Mutating an antibody Fv against a CBS domain protein

The surface this antibody covers belongs to a CBS domain-containing protein from Eubacteriales. It takes in a helix bearing a tryptophan, short strands joined by an acidic turn, and several neighbouring loops.

Target sequence: MEVWHLMSPGAVTVGPEESVARAARLMERHGVGALPVCDREGRVKGILTDRDVAVRCVALGESPEETAVGQIMSRHVLTIPPGADARQAAQFMAQGQVRRLPVVEDGVLQGVISLGDVARCQACHLETLRALEEICREGAPGEG

Starting heavy and light variable domains: VH: EVQLVESGGGLVQPGGSLRLSCAASGYTDPLLSMNWVRQAPGKGLEWMGWISSEANLIIYADSVKGRFTFSLDTSKSTAYLQMNSLRAEDTAVYYCARRGPIFTFAYWGQGTLVTVSS VL: DIQMTQSPSSLSASVGDRVTITCKASQNINNYLAWYQQKPGKAPKALIYSASLLQSGVPYRFSGSGSGTDFTLTISSLQPEDFATYYCQQVGPYTGTFGQGTKVEIK

The two are predicted to dock like this:
């Protein structure tokens, strides 16, 4: 089963010029712990997590309203191509200790695949279980 | 800004060959995938296939399989369409197109006309 | 493979009319459907991606709906510049099948 069959198209994203406060509101509204950071053409520039907001903005006394997402985002983004096997998505989630991966082709965001999405694939249950174990093992990153 | 420019169209006799080029600009990634689409005069759009950015996966539509070949030259940011054994029904405007969000063809060239006629 | 069938093949309408074009896929394609506008002598222009999401710069009078096998493009109030041919397309990493097109003519 290939990733694009299971992924959610049309992910909630934020631009690098937008405020951290707006990104946090999007995370709250949509119930996600991470947002892909994309330009106007859908090109992935980074990822912003709720942990990034807490650690790189709030903890340092920075104003979320006056801080741009691009200033605190992670520029190294673990991604997966749409034609990859869904079991590989679970393996990447385990390795990166993340519950979601941006699905990217030629630098452009095509969707997001979650561990829950992979779990719908019966052939991927072993890889799903392994990924869940790794994510939970040592205080995995925030829910996302 | 992403731009695509097709070239190489023209008049060709049946049975002949022709190579089209699609030059791409405005990308930061030197690797590029490409779709080819044609439109016969007065007819609709026909997807011809796609080549992956590493040229290791190529999908041809049935109508062109065996006669047409896609390739890439990443050093020139150019995709190529080699057409062999041309027939009158291959007369069309040929477009290259690239994907934007959710596989939609967001970027199109202006097309190049191929006329196959005696 | 998948066939994409548009209806109607052509239509005539007056400025201000609500126009509806349908597209049917021969099997479930989820939301992997795009809509394009093509004016005579021009390359197609993307209007809608993921069945219902409006491409940047496209007027809000255009909207898309549907999922699975049945999809609709709606123009809420037809304008003179909307005279064109419209195509639906099944999209994906290995596919790109177009419907046959719908020509919209202004009365």

Every structure and binding effect here is computed, not measured. Numbering runs sequentially along each chain, with no antibody scheme. Binder residues are labelled heavy or light, and all others are the target's.

At the start, CDR-H3 hydrogen bonds through its backbone to target Gln110, and heavy Arg99 forms a salt bridge with target Glu105. The light chain covers target Glu2 and Trp4.

Step 1 changes heavy Pro101 to Leu, heavy Ala106 to Gly, light Tyr32 to Phe and light Pro93 to Tyr, and predicted binding goes down. In CDR-L1, Phe lacks the hydroxyl that lets light Tyr32 bond to the backbone of target Trp4. That may matter, but CDR-H3 and CDR-L3 change too, and the modelled complex is too uncertain to assign blame. The start remains the running best.

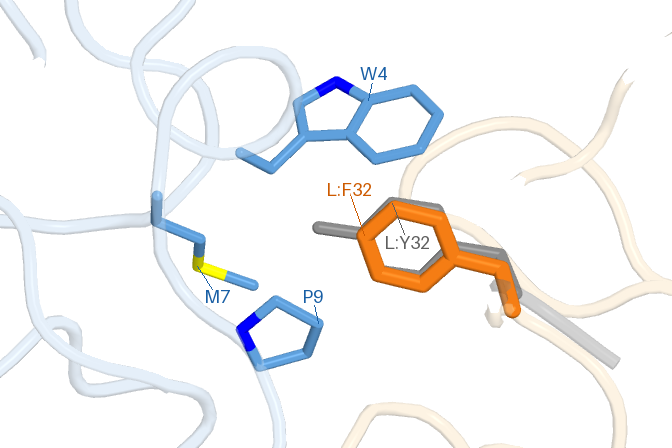
Light Tyr32 (gray) to Phe (orange), with target Trp4, Met7 and Pro9 in blue. Throughout, dashed lines are the polar contacts of just the one model drawn; the text follows the consensus of the predictions, so the two can differ.

Applied in step 2, heavy Met34 to Ile is predicted to benefit binding. Neither side chain keeps contact with the target, but nearby heavy Leu32 now rests against target Asp106, so the mutation may act indirectly by adjusting CDR-H1. It is carried forward.

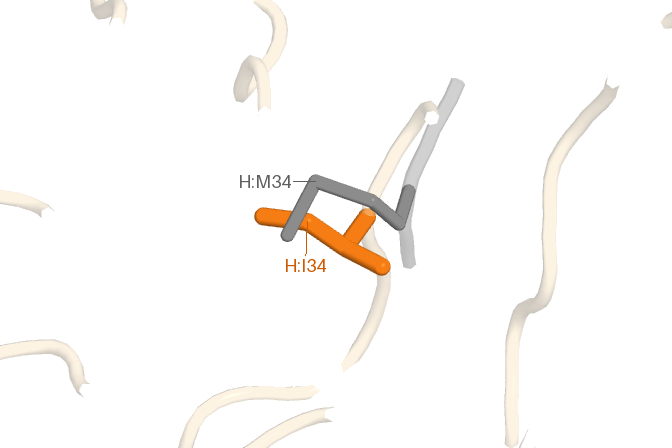
Heavy Met34 to Ile, with no target residue near enough to draw.

What step 3 produces, with heavy Ala55 to Val, heavy Pro101 to Leu, heavy Ile102 to Gln and light Gly92 to Asn, is tighter predicted binding. In CDR-H3, heavy Gln102 keeps the main-chain bond to target Gln110, while its amide adds hydrogen bonds to the backbone of target Pro9 and Gln110. Heavy Leu101 meets target Gly42, heavy Val55 in CDR-H2 reaches target Pro81, and light Asn92 in CDR-L3 leans on target Trp4. This step cannot divide the credit, and all four join the running best.

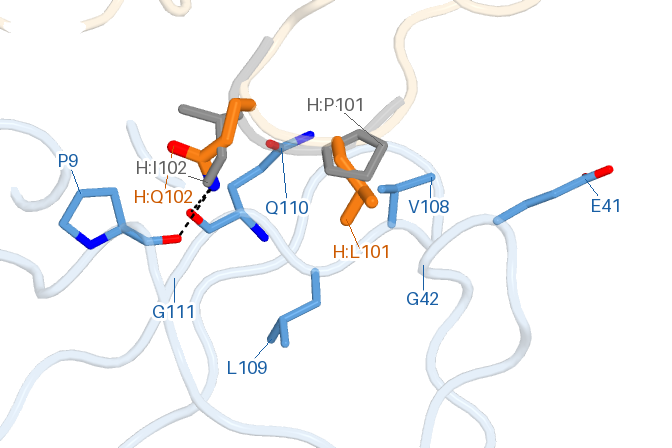
Heavy Ile102 to Gln and heavy Pro101 to Leu, near target Pro9, Gly42 and Gln110.

The thing to know about step 4, heavy Gly100 to Leu with light Tyr94 to Trp, is that it greatly weakens the predicted interaction. Beforehand, the heavy Gly100 backbone bonds to target Gln110, and light Tyr94 bonds to target Glu2. The variant cannot be placed reliably. Replacing glycine may crowd or reshape CDR-H3, though the larger CDR-L3 ring could also be responsible. Both are dropped.

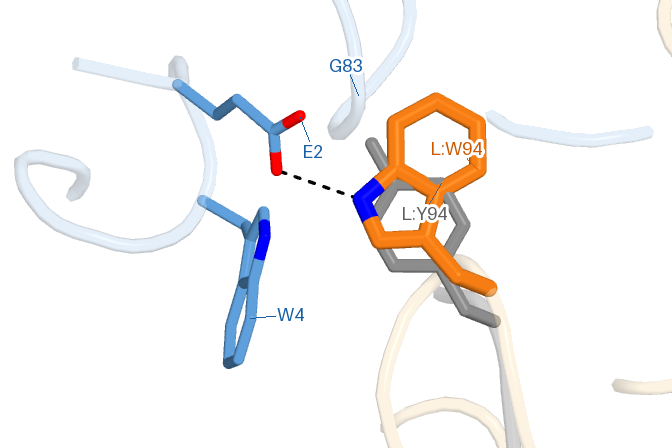
Light Tyr94 to Trp, near target Glu2, Trp4 and Gly83.

A note on step 5, heavy Gln102 to Ile: predicted binding goes down. This reversal isolates one part of step 3. Ile lies against target Pro9 and Gln110 and retains the main-chain bond, but its hydrocarbon side chain cannot hydrogen bond to their backbone. Heavy Ser33 also loses a bond to target Glu105. The exposed backbone seems to prefer a polar partner, and Gln stays.

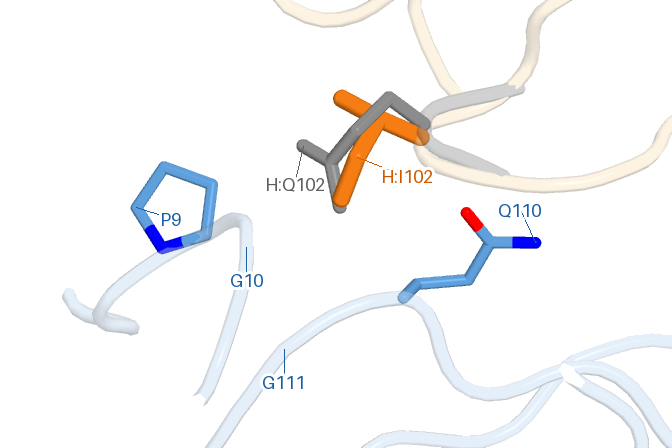
Heavy Gln102 to Ile, near target Pro9 and Gln110.

If light Tyr32 to Gln is applied, as in step 6, binding is expected to fall. The tyrosine lies against target Trp4 and bonds to its backbone, whereas Gln only grazes it. A flexible amide apparently cannot replace a broad ring tipped with a hydroxyl, so Tyr stays.

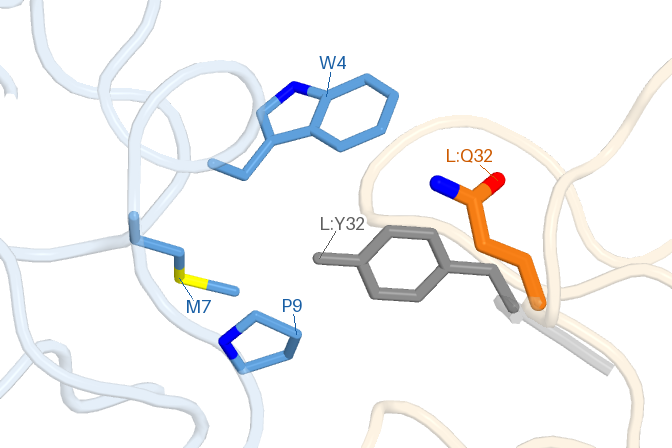
Light Tyr32 to Gln, near target Trp4, Met7 and Pro9.

Applied together in step 7, heavy Asp29 to Glu, heavy Trp50 to His, heavy Gln102 to Ser and light Tyr94 to Lys are predicted to be detrimental. The CDR-H1 salt bridge from heavy Asp29 to target Arg43 disappears, and heavy Ser102, probably too short, keeps only the main-chain bond. Heavy His50 gains a hydrogen bond to target Glu105 and light Lys94 a salt bridge to target Glu2, but these seem not to compensate. None is kept.

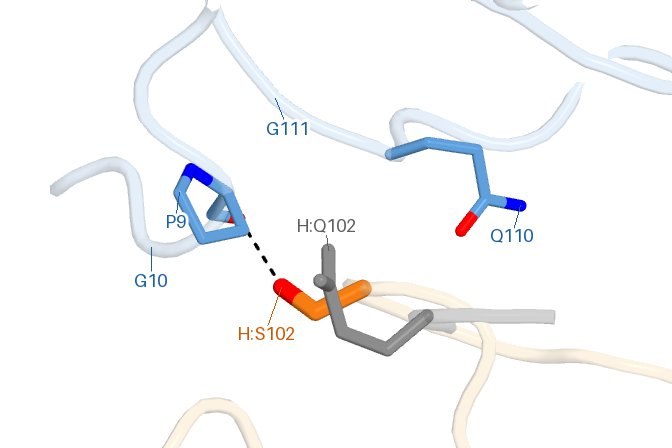
Heavy Gln102 to Ser, near target Pro9 and Gln110.

Step 8 combines heavy Leu32 to Glu, heavy Gln102 to Lys, light Asn92 to Leu and light Pro93 to Trp, and produces much weaker predicted binding. No dependable structure emerges. Heavy Leu32 normally touches target Asp106, so an acid there might be repelled, but the set also removes the useful glutamine and alters the packing partners of target Trp4. The running best stands.

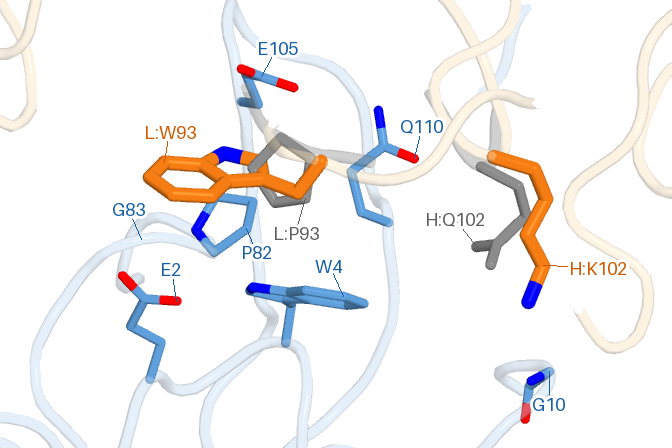
Heavy Gln102 to Lys and light Pro93 to Trp, near target Trp4, Pro82 and Gln110.

The thing to know about step 9, heavy Leu101 to Ser, is that it leaves the predicted interaction about the same. Contact with target Gly42 gives way to a faint brush with target Val108 and Gln110, while heavy Asp29 gains a salt bridge to target Lys45. Either the leucine contributes little or the new bridge offsets its loss. Leu is retained.

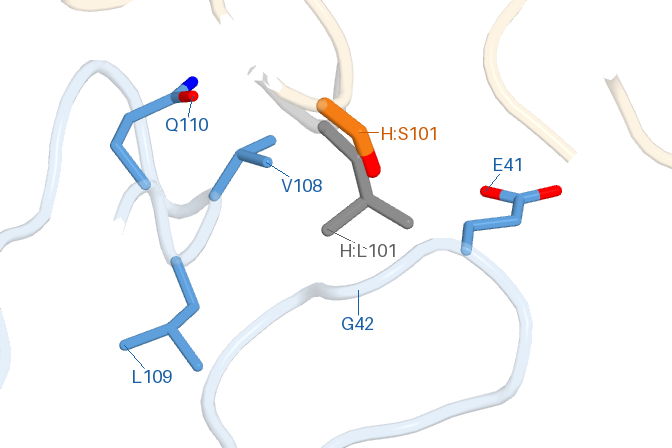
Heavy Leu101 to Ser, near target Gly42, Val108 and Gln110.

A note on step 10, heavy Arg99 to Lys with light Asn92 to Met: computed binding drops. Lys still pairs with target Glu105, and Met still touches target Trp4. Elsewhere, heavy Ser33 loses its bond to target Glu105 and light Pro93 leaves target Pro82. The cause is unclear from these contacts, and neither mutation is kept.

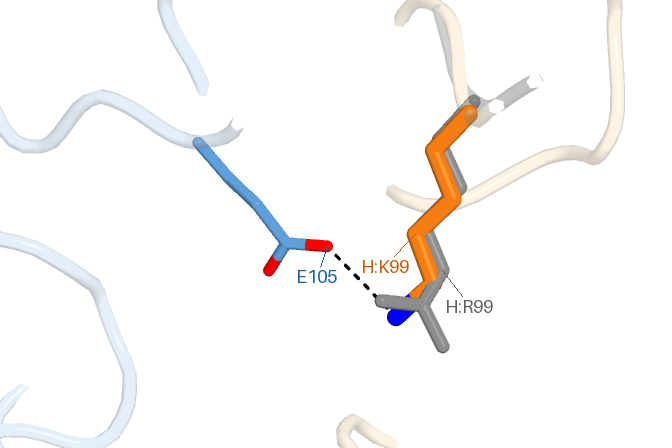
Heavy Arg99 to Lys, beside target Glu105.

If step 11 applies heavy Asp29 to Tyr, heavy Pro30 to Gly, heavy Ile58 to Thr and heavy Gln102 to Leu, predicted binding falls steeply. The bridge to target Arg43 goes, and heavy Leu102, like Ile earlier, offers packing without side-chain hydrogen bonds. Heavy Glu54 also sits near the like charge of target Asp106. These costs plausibly add up, and the set is discarded.

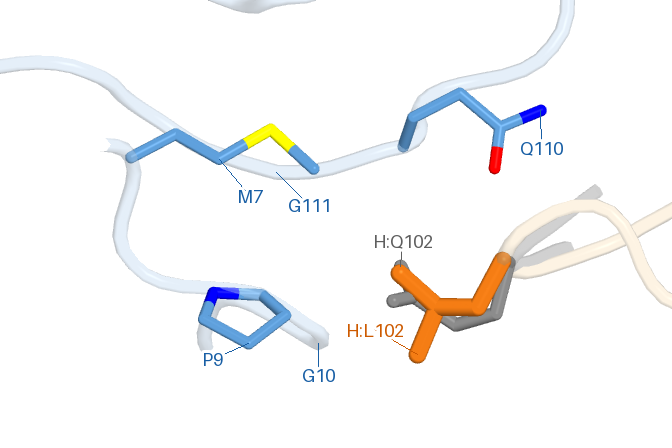
Heavy Gln102 to Leu, near target Met7, Pro9 and Gln110.

Applied in step 12, heavy Asp29 to Glu, heavy Gly100 to Asn, heavy Leu101 to Asp and heavy Gln102 to Met are predicted to be strongly detrimental. They alter both the partner of target Arg43 and the CDR-H3 stretch that holds target Gln110. Disturbing that stretch is a plausible cause, but the new contacts cannot be read with confidence. Nothing carries forward.

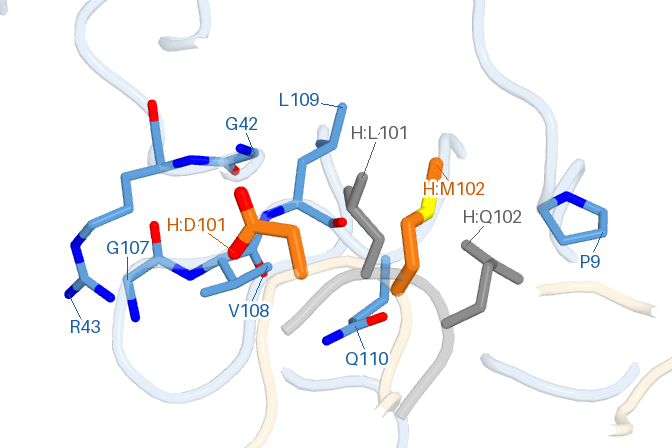
Heavy Leu101 to Asp and heavy Gln102 to Met, overlaid on the earlier design's pose near target Pro9, Gly42 and Gln110.

What step 13 produces, with heavy Tyr107 to Gln and light Pro93 to Tyr, is essentially unaltered predicted binding. Light Tyr93 covers target Trp4 and Pro82 as proline does, and adds target Gly83. CDR-H3 gives up a marginal contact with target Glu41, and heavy Ser33 its bond to target Glu105. The ring seems tolerated in this pairing, but the running best is unchanged.

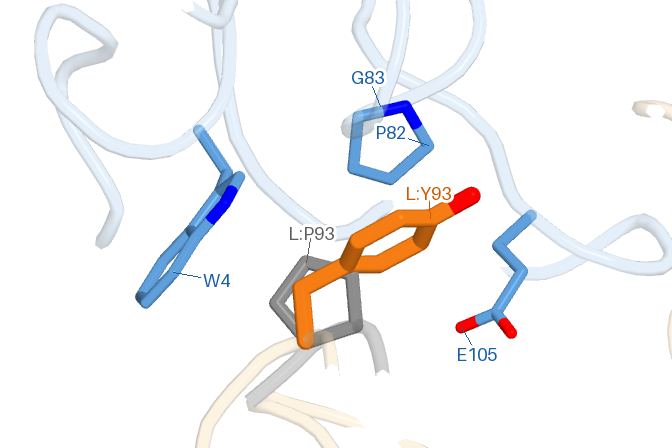
Light Pro93 to Tyr, near target Trp4, Pro82 and Gly83.

The point about step 14, light Pro93 to Leu, is that it weakens the modelled interaction. Leu touches the same target residues, Trp4 and Pro82, and packing even grows elsewhere, so the contacts do not explain the result. Pro stays.

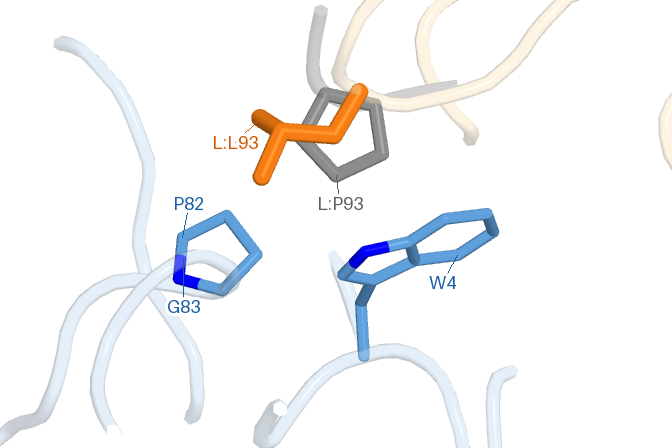
Light Pro93 to Leu, near target Trp4, Pro82 and Gly83.

A note on step 15, heavy Leu57 to Lys with light Tyr94 to Ser: predicted binding goes up. Light Ser94 gives up the tyrosine's hydrogen bond and packing with target Glu2. Heavy Lys57 in CDR-H2 forms a salt bridge to that same acid, from a position that previously makes no lasting contact. The smaller serine may leave room for the lysine, though neither is tested alone. Both are kept.

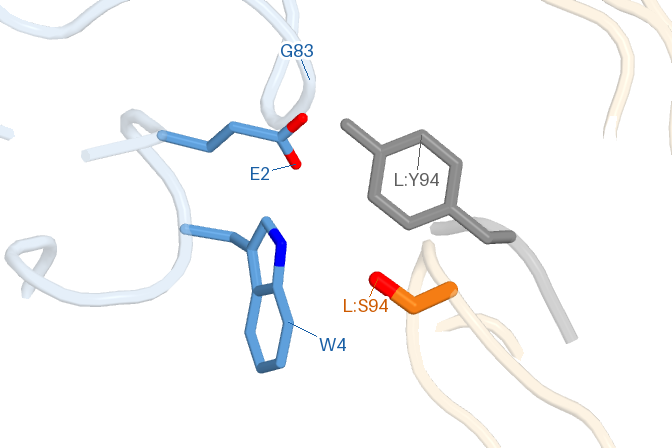
Light Tyr94 to Ser, near target Glu2, Trp4 and Gly83.

The best design overall carries the mutations of steps 2, 3 and 15, and is predicted to bind far better than the start, with a confidently modelled interface.

Final sequence: VH: EVQLVESGGGLVQPGGSLRLSCAASGYTDPLLSINWVRQAPGKGLEWMGWISSEVNKIIYADSVKGRFTFSLDTSKSTAYLQMNSLRAEDTAVYYCARRGLQFTFAYWGQGTLVTVSS VL: DIQMTQSPSSLSASVGDRVTITCKASQNINNYLAWYQQKPGKAPKALIYSASLLQSGVPYRFSGSGSGTDFTLTISSLQPEDFATYYCQQVNPSTGTFGQGTKVEIK

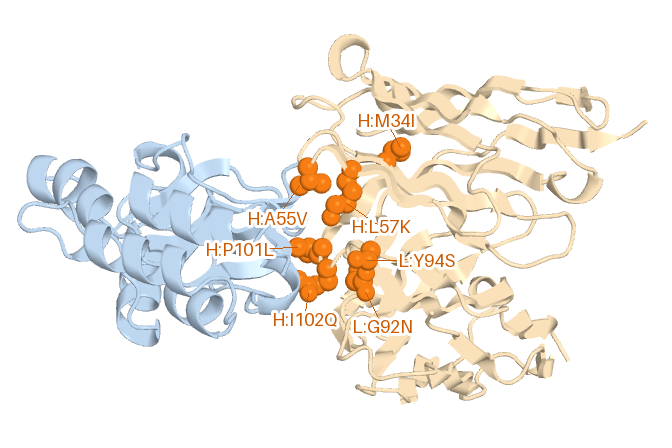
The final complex, with the target pale blue, the binder pale orange and side chains that differ from the start as orange spheres.

The predictions favor a CDR-H3 whose backbone bonds to target Gln110 at heavy Gly100, Gln102 and Phe103, with the phenyl ring against target Met7 and Pro82. Heavy 102 does best with a long, neutral amide that reaches the target backbone, although its bond to target Pro9 is absent from the final model. Target Trp4 favors tyrosine at light 32, with light Asn92 and Pro93 alongside. Target Glu2, Glu105 and Asp106 are met by positive side chains: heavy Lys57, Arg99 and Arg98 respectively. Heavy 101 accepts either Leu or Ser, and heavy 34 prefers Ile to Met.

The predictions disfavor Ile at heavy 102, Gln at light 32 and Leu at light 93. On the weaker evidence of combined mutations, they also argue against replacing heavy Gly100, Asp29 or Arg99, and against an acid at heavy 32, beside target Asp106.